Substitutions in a minibinder against a bacterial DUF4942 protein

The target was a bacterial DUF4942 domain-containing protein.

Target sequence: MKPARVTRKQMKELVSQLNGILDHIDNGMDENNEELKQMMADWNAQVVIPCGFSDFRDFSSWTSALDFTRMALNQEKYLDDFTWTELNDVINFIRKAEGSASDHSYVLQLLEINFRANPLDLIYHPDCWFNDEALFHARLTTEEIGGYLMKKSGRWLNDAPDIQLVYAIPQDIYD

Starting binder sequence: NEVEFEIRAFKIIYAILMFRLRQAENAGEKGAKRAEELREQIAREIRYFSIIIAEKIEEELNQ

Backbone model:
């Protein structure tokens, strides 16, 4: 899935349209209202990942209009010059579980694009990532998480330290 | 405390997965396989959260 490209002007218009949709819902319009349906359809036609009424009603409880729009546009990037320091900082940010869900969604997608190694399961569900129920309570360090992302993806960052990895990376069983 | 951390982490993960699920559902037949995978992942997240929270509460009650 490739990210959509939009101009700054287009981004501002999308965010303004999204806030208008939320305002209409906050004023009591429901999913059967024809003006609201048209507003949602117009917004959805401009994004990669279209949203439903409940998404428009509820997003402000967990993210900003800008970040919701970014998620709908799937604006993650491959970074040719990604560094270990940046990877370490991103993993530490995720592990703290602080800040907005949209910030976490963005950085998780960034890791998914740059390393293609399912960072969500690696960080939160090592038993799933390693296919090993004994790892249900395992807690990987930031260095280990970065090491497994690099090893699984085959992308080694120039400034990465020597990292000791004790668990075998599982073979793909879905041939 | 540790319970508050687990609640905070779950809320973040749940929001991310729900957004992804809604997007897969909105794609119709094209997203149906992805949507089923996400429903399974969300169910796993809820089970994981429930187990971990119960364990941490028991630890606090047994002090």
């Amino acid at each position: 899935m490739k990210p959509a490209r939009v101009t700054r002007k287009q981004m501002k218009e999308l965010v303004s349209q999204l806030n208008g949709i939320l305002d209409h819902i906050d004023n009591g319009m429901d999913e059967n209202n024809e003006e609201l349906k048209q507003m949602m359809a117009d917004w959805n036609a401009q994004v990669v990942i279209p949203c439903g009424f409940s998404d428009f009603r509820d997003f402000s409880s967990w993210t900003s209009a800008l970040d919701f729009t970014r998620m709908a546009l799937n604006q993650e990037k491959y970074l040719d010059d990604f560094t270990w320091t940046e990877l370490n900082d991103v993993i530490n940010f995720i592990r703290k579980a602080e800040g907005s869900a949209s910030d976490h969604s963005y950085v998780l997608q960034l890791l998914e694009i740059n390393f293609r190694a399912n960072p969500l399961d690696l960080i939160y569900h090592p038993d799933c990532w390693f296919n090993d129920e004994a790892l249900f309570h395992a807690r990987l360090t930031t260095e280990e998480i970065g090491g497994y992302l690099m090893k699984k993806s085959g992308r080694w960052l120039n400034d990465a330290p020597d990292i000791q990895l004790v668990y075998a990376i599982p073979q793909d069983i879905y041939d | 405390n540790e319970v508050e951390f687990e609640i905070r982490a779950f809320k973040i993960i749940y929001a991310i997965l729900m957004f992804r699920l809604r997007q897969a559902e909105n794609a119709g037949e094209k997203g149906a396989k992805r949507a089923e995978e996400l429903r399974e992942q969300i169910a796993r997240e809820i089970r994981y959260f429930s187990i971990i929270i119960a364990e941490k509460i028991e630890e606090e009650l047994n002090q």

All structures and binding effects described here were computed, not measured.

Trial 1. The substitution E45→I replaced a glutamate on the binder's second helix that hydrogen-bonded to target H125 and lay near the similarly charged target D121. It was predicted to be beneficial, and the variant became the baseline, the design on which further trials were built. I45 packed against target L120, while binder R44 gained contact with target H125 and binder Y48 with target Y124. Relief of charge repulsion probably outweighed the loss of the glutamate's hydrogen bond.

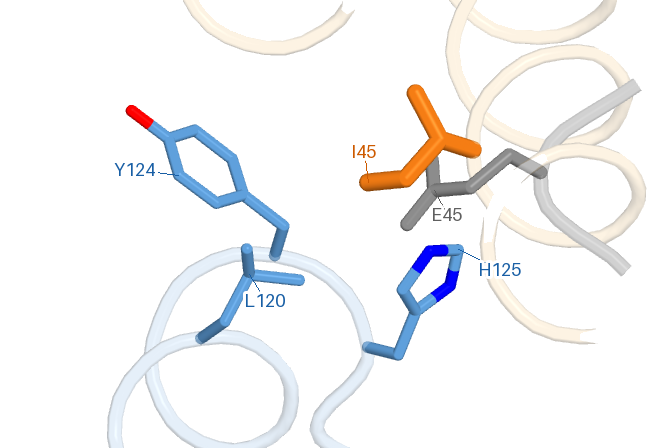
E45→I, with the old side chain in gray, the new one in orange, and target L120, Y124 and H125 in blue. These views use one predicted model apiece and draw its polar contacts as dashes; some don't hold up in repeat predictions, and the text doesn't count them.

Trial 2. F5→Y, Q41→E and I45→V were made together. In the baseline, F5 rested on target K96 and A97, Q41 grazed target L120 and D121, and I45 lay against L120. The combination was predicted to be neutral and was not kept. Y5 hydrogen-bonded to the backbone of target R95, E41 bonded to target N118 but sat near the negative D121, and V45 only brushed target H125. Gains and losses may have cancelled.

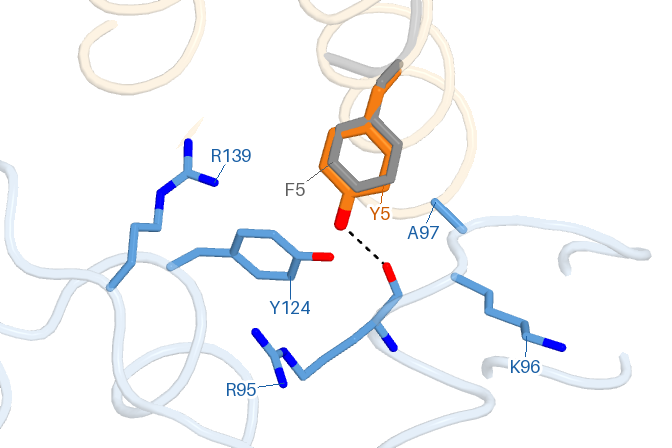
F5→Y near target R95, K96 and A97, with the old binder superimposed on the new pose.

Trial 3. I16→V shortened a side chain on the binder's first helix that sat against target H104 and S105. The modelled interaction got stronger, and V16 entered the baseline. Valine kept both contacts and added target A101, while binder Q41 gained a hydrogen bond to target N118 and binder I45 came away from target L120. Its shape may have let the binder settle more comfortably against this target helix.

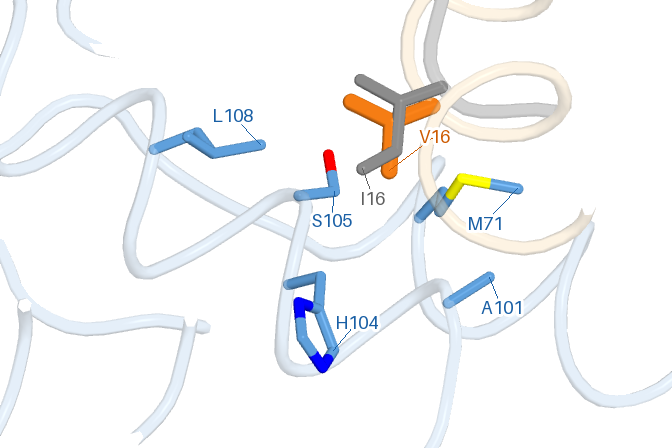
I16→V among target M71, A101, H104, S105 and L108.

Trial 4. I12→F put an aromatic ring where the binder's isoleucine had touched target A97 and H104. The variant was less likely to bind, by the model, so I12 stayed. F12 retained those neighbors and also reached target G99, S100 and A101. The ring may have crowded this stretch of the target, a reminder that touching more residues need not mean fitting better.

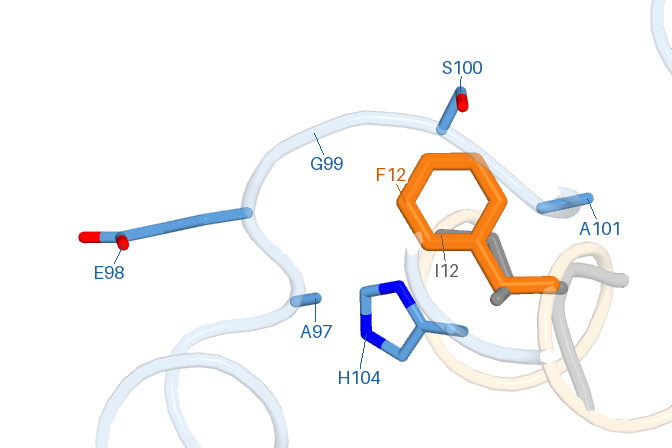
I12→F beside target A97, G99, S100, A101 and H104.

Trial 5. V16→Q exchanged the valine lying against target A101, H104 and S105 for a longer, polar residue. It was predicted to be tolerated, without displacing the baseline. Q16 leaned on target S105 and L108 instead. Because glutamine matched valine where isoleucine had not, size alone could not explain this position; glutamine's flexibility perhaps allowed an alternative fit.

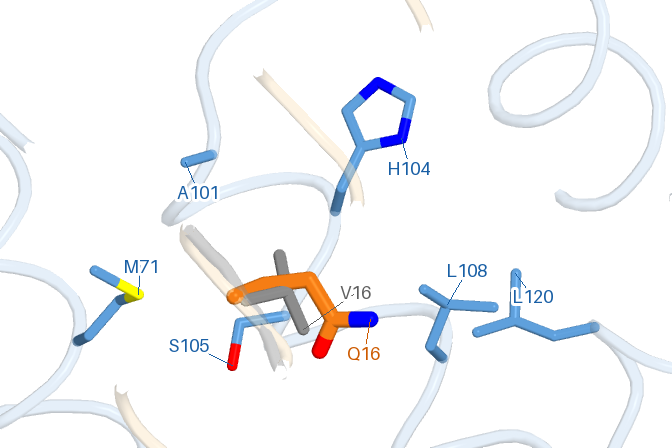
V16→Q with target A101, H104, S105 and L108.

Trial 6. F49→M replaced a ring on the binder's second helix that rested against target Y124. This was predicted to be deleterious, and F49 was retained. Methionine made no lasting contact with the target. Although also hydrophobic, it probably could not reproduce the broad, rigid face that phenylalanine offered the tyrosine.

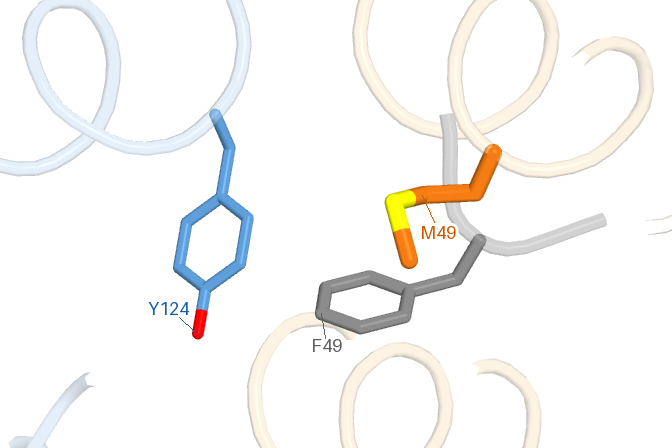
F49→M next to target Y124.

Trial 7. N1→S altered the binder's first residue, which had no persistent contact with the target. The predicted effect was neutral, and the baseline stood. S1 was equally detached, as might be expected at a chain end. Elsewhere, binder E6 and Y48 formed polar contacts with target R139 and binder R22 approached the positive target R57, with no net advantage.

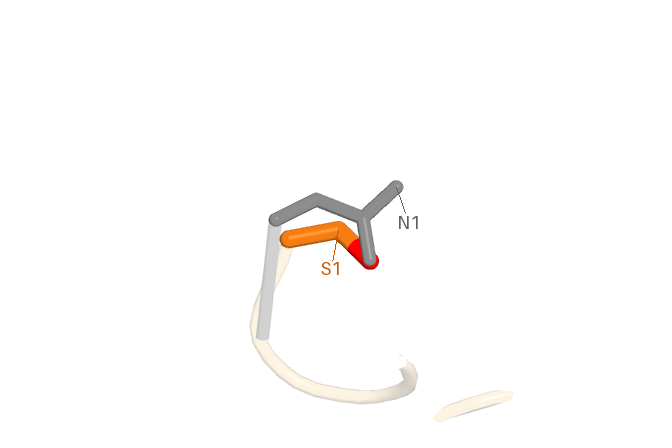
N1→S, with no target residue near enough to be drawn.

Trial 8. R20→T removed a first-helix arginine that formed a salt bridge with target E112. The modelled interaction was essentially unchanged, and R20 remained in the baseline. T20 had no stable partner on the target. In this background the bridge apparently contributed little, as can happen when pairing two charges barely repays the cost of taking them out of water.

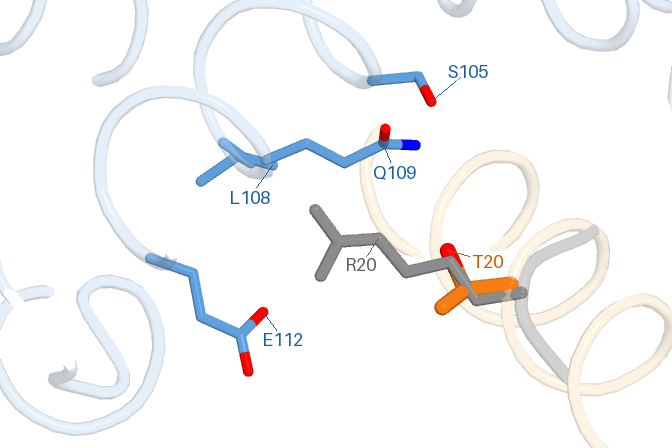
R20→T facing target S105, L108, Q109 and E112.

Trial 9. F19→M changed a binder residue nestled among target I49, W62, F68, M71 and A72. It was predicted to be damaging and was discarded. M19 lost that whole set of contacts and merely skimmed target A101 and S105. This hydrophobic, partly aromatic pocket seemed to need the bulk and flat shape of a ring.

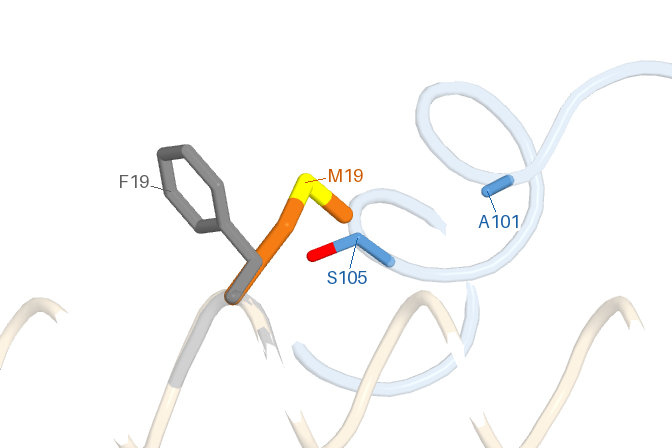
F19→M with target A101 and S105, the old binder overlaid on the new pose.

Trial 10. I45→T placed a small polar residue where isoleucine now only grazed target Y124 and H125. The substitution was predicted to be advantageous and was carried forward. T45 made only light contact with H125, and binder R22 gained contact with target D58, so the local contacts did not explain the gain. Taken with trial 1, it suggested that losing the negative charge mattered more here than adding hydrophobic surface.

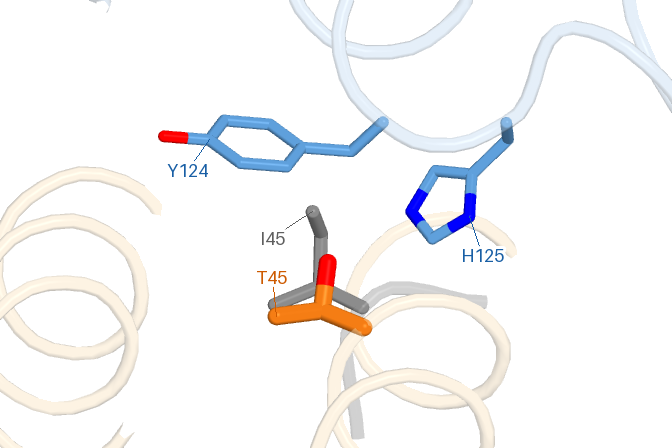
I45→T beside target Y124 and H125.

Trial 11. N1→S, A9→P and I52→P were combined. N1 had no regular target partner, A9 lightly touched target A97 and Y124, and I52 brushed target F136 and H137. The modelled interaction got weaker, and none was kept. P9 packed against A97, P52 lost touch with the target, and binder F5 left target K96 and A97. Proline lacks the backbone hydrogen that helices use for bonding, so distortion of either helix was plausible, though neither proline was tested alone.

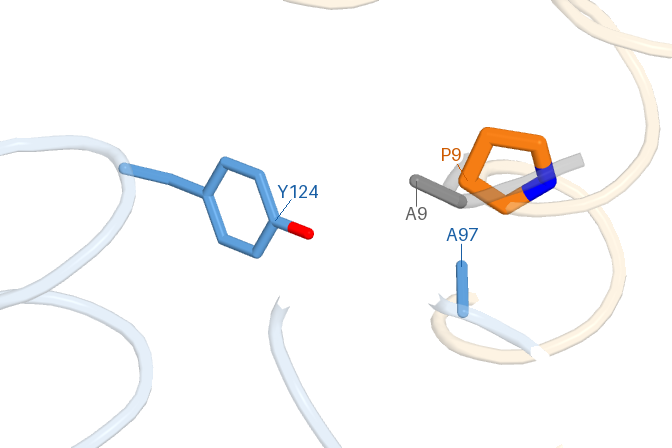
A9→P near target A97 and Y124.

Trial 12. E6→Y, R22→Q and Q41→E were introduced at once. E6 had grazed target R139, R22 had lain against target D55 and formed a salt bridge with target D58, and Q41 had bonded to target N118 and touched target L120. By the model, the variant was more likely to bind, and all three entered the baseline. Y6 still only grazed R139, Q22 kept D55 but lost D58, and E41 kept the N118 bond while sitting near the negative target D121. These contacts did not account for the improvement, and no single substitution could be credited.

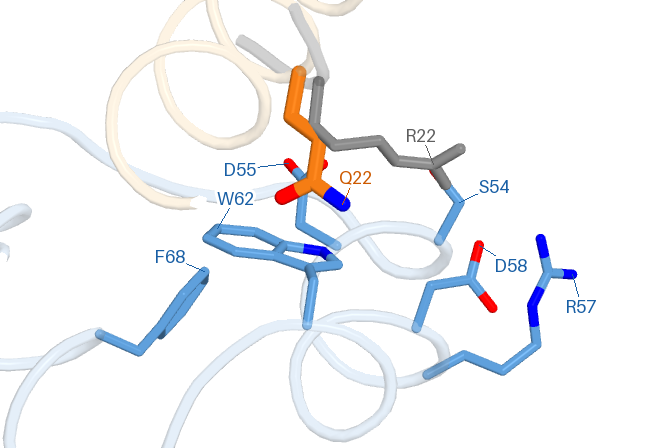
R22→Q among target D55, R57, D58 and W62.

Trial 13. Y6→E and V16→I restored two starting residues, accompanied by I52→E. Y6 had been at the edge of target R139, V16 against target H104 and S105, and I52 loosely beside target F136, H137 and R139. The set was predicted to be deleterious and was dropped. E6 had no lasting contact, I16 packed as valine had, and E52 just reached H137. Binder R34 lost its salt bridge to target E112, and binder E55 its hydrogen bond to H137. The result agreed with trial 3, but any of the substitutions could have contributed.

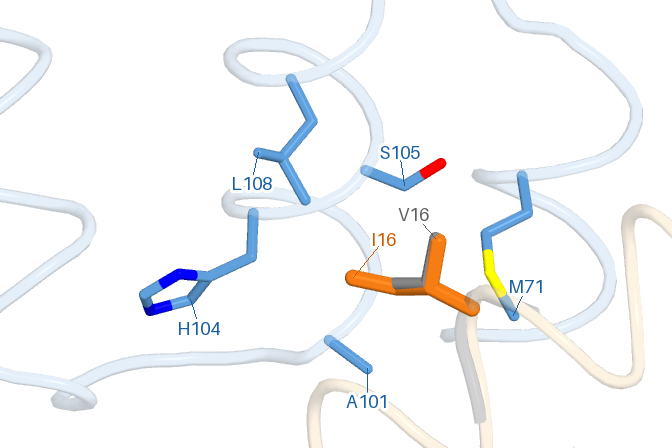
V16→I with target M71, A101, H104, S105 and L108.

Trial 14. I13→V, Y14→L and E41→T changed residues on both binder helices. I13 had packed against target L120 and Y124, Y14 against target W62, and E41 had hydrogen-bonded to target N118. The modelled interaction became much weaker, and the baseline was unchanged. V13 kept its partners, but L14 lost W62 and T41 only brushed target D121; the bridge from binder R34 to target E112 also disappeared. Lost aromatic packing and lost polar contacts were both likely contributors, though their shares could not be separated.

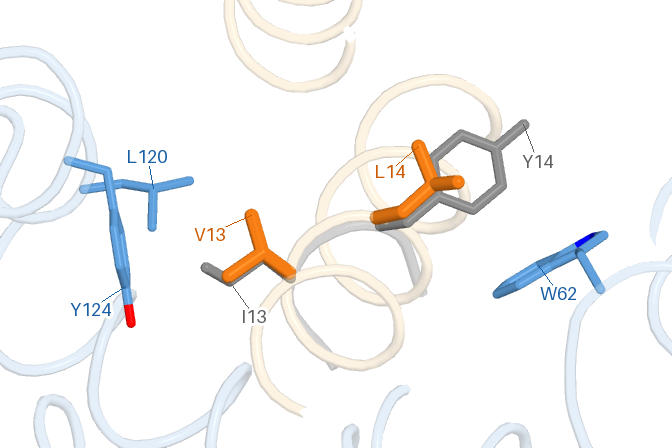
I13→V and Y14→L with target W62, L120 and Y124.

Trial 15. N26→E put a negative charge in place of an amide that hydrogen-bonded to target D55. It was predicted to be neutral and was not adopted. E26 made no regular contact, and binder A15, M18 and F19 came away from target W62. Meanwhile, binder R34 bonded to the backbone of W62 and binder V16 regained target A101, which may have compensated.

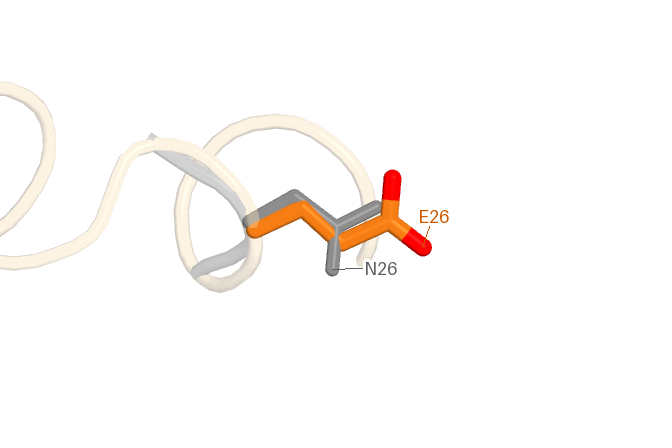
N26→E, with the old binder superimposed on the new pose and no target residue close enough to show.

Trial 16. R44→H replaced a second-helix arginine that formed a salt bridge with target D121 and lay along target H125 and C128. The variant was less likely to bind, by the model, and was set aside. H44 preserved the packing but not the bridge. Histidine is shorter and usually uncharged, which probably left it unable to pair with the aspartate.

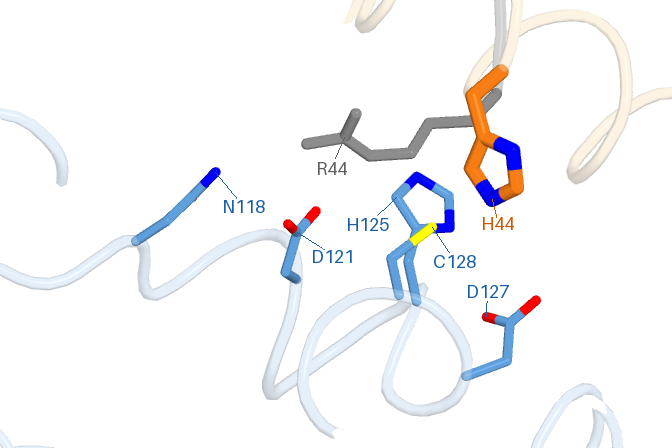
R44→H near target N118, D121, H125 and C128.

Trial 17. R20→T was tried again on the current baseline, where R20 still paired with target E112. This time it was predicted to be damaging, so the arginine stayed. T20 only skimmed target Q109. The bridge had also been lost in trial 8, so that loss alone did not explain the difference. Binder positions 6, 22, 41 and 45 had changed in between, suggesting that the arginine's value depended on the surrounding sequence.

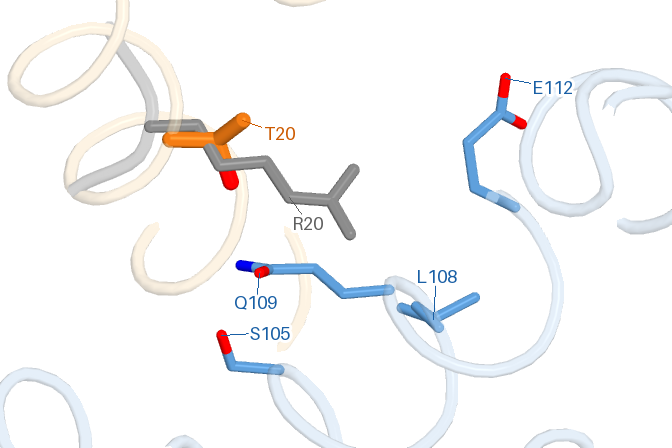
R20→T alongside target S105, L108, Q109 and E112.

Trial 18. R44→A cut the arginine that engaged target D121, H125 and C128 back to a methyl group. It was predicted to be strongly deleterious and was rejected. A44 kept only a faint contact with H125, and a new hydrogen bond from binder T45 to that histidine did not make up the difference. Losing the packing as well as the bridge probably explained why alanine fared worse than histidine.

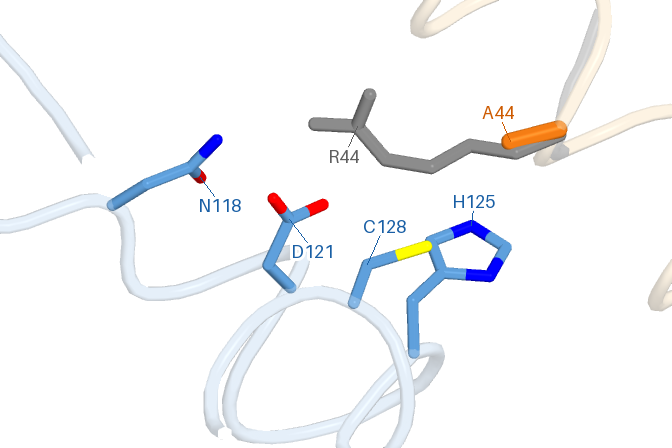
R44→A with target N118, D121, H125 and C128.

Trial 19. R44→N put a short, neutral amide in place of the same arginine, which bridged to target D121 and rested on target H125 and C128. The modelled interaction got far weaker, and R44 was retained. N44 scarcely reached H125 and C128 and formed no bridge. Polarity alone was apparently insufficient: the series at this position pointed to a need for both reach and positive charge.

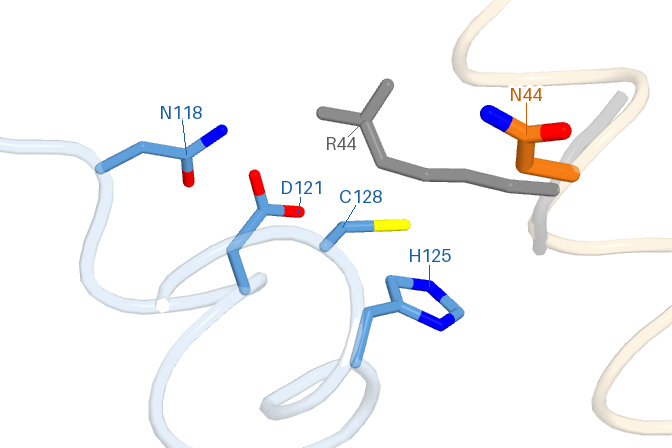
R44→N beside target N118, D121, H125 and C128.

The best design overall was the baseline established in trial 12, which was predicted to bind far better than the starting binder. It differed from the start by E6→Y, I16→V, R22→Q, Q41→E and E45→T.

Final binder sequence: NEVEFYIRAFKIIYAVLMFRLQQAENAGEKGAKRAEELREEIARTIRYFSIIIAEKIEEELNQ

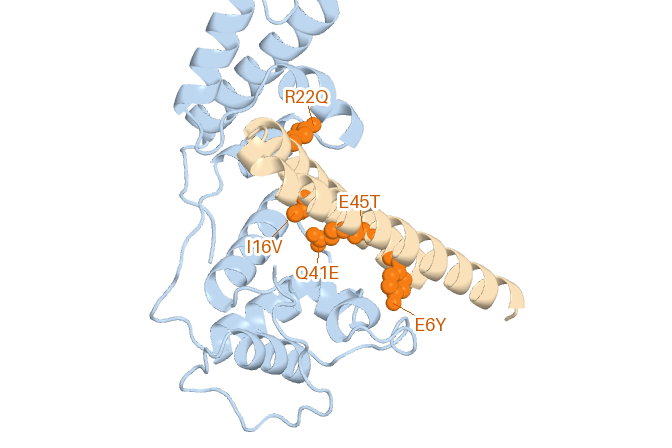
The final complex, with the target in pale blue, the binder in pale orange, and side chains that differ from the start as orange spheres.

Against this target, the predictions favored aromatic packing supported by a well-placed positive charge. The clearest preference was for arginine at binder position 44, long enough to lie along target H125 and C128 while pairing with target D121. Phenylalanine was preferred to methionine at binder position 19, in the pocket around target W62 and F68, and at position 49, against target Y124. Binder R20, opposite target E112, was worth keeping, although it mattered in only one of two backgrounds. Binder Y14 on target W62 and a hydrogen bond from position 41 to target N118 also looked useful, but were lost only in a combined trial.

Elsewhere on the binder, the predictions favored modest side chains: isoleucine over phenylalanine at 12, valine at 16 with glutamine tolerated, and small, uncharged threonine at 45. Y6, Q22 and E41 were supported only as a group, while positions 1 and 26 accepted the substitutions tried. The choices to avoid, by the model, were shortening R44, giving up the interface rings, placing glutamate at 45 beside target D121 and, probably, putting proline within the helices.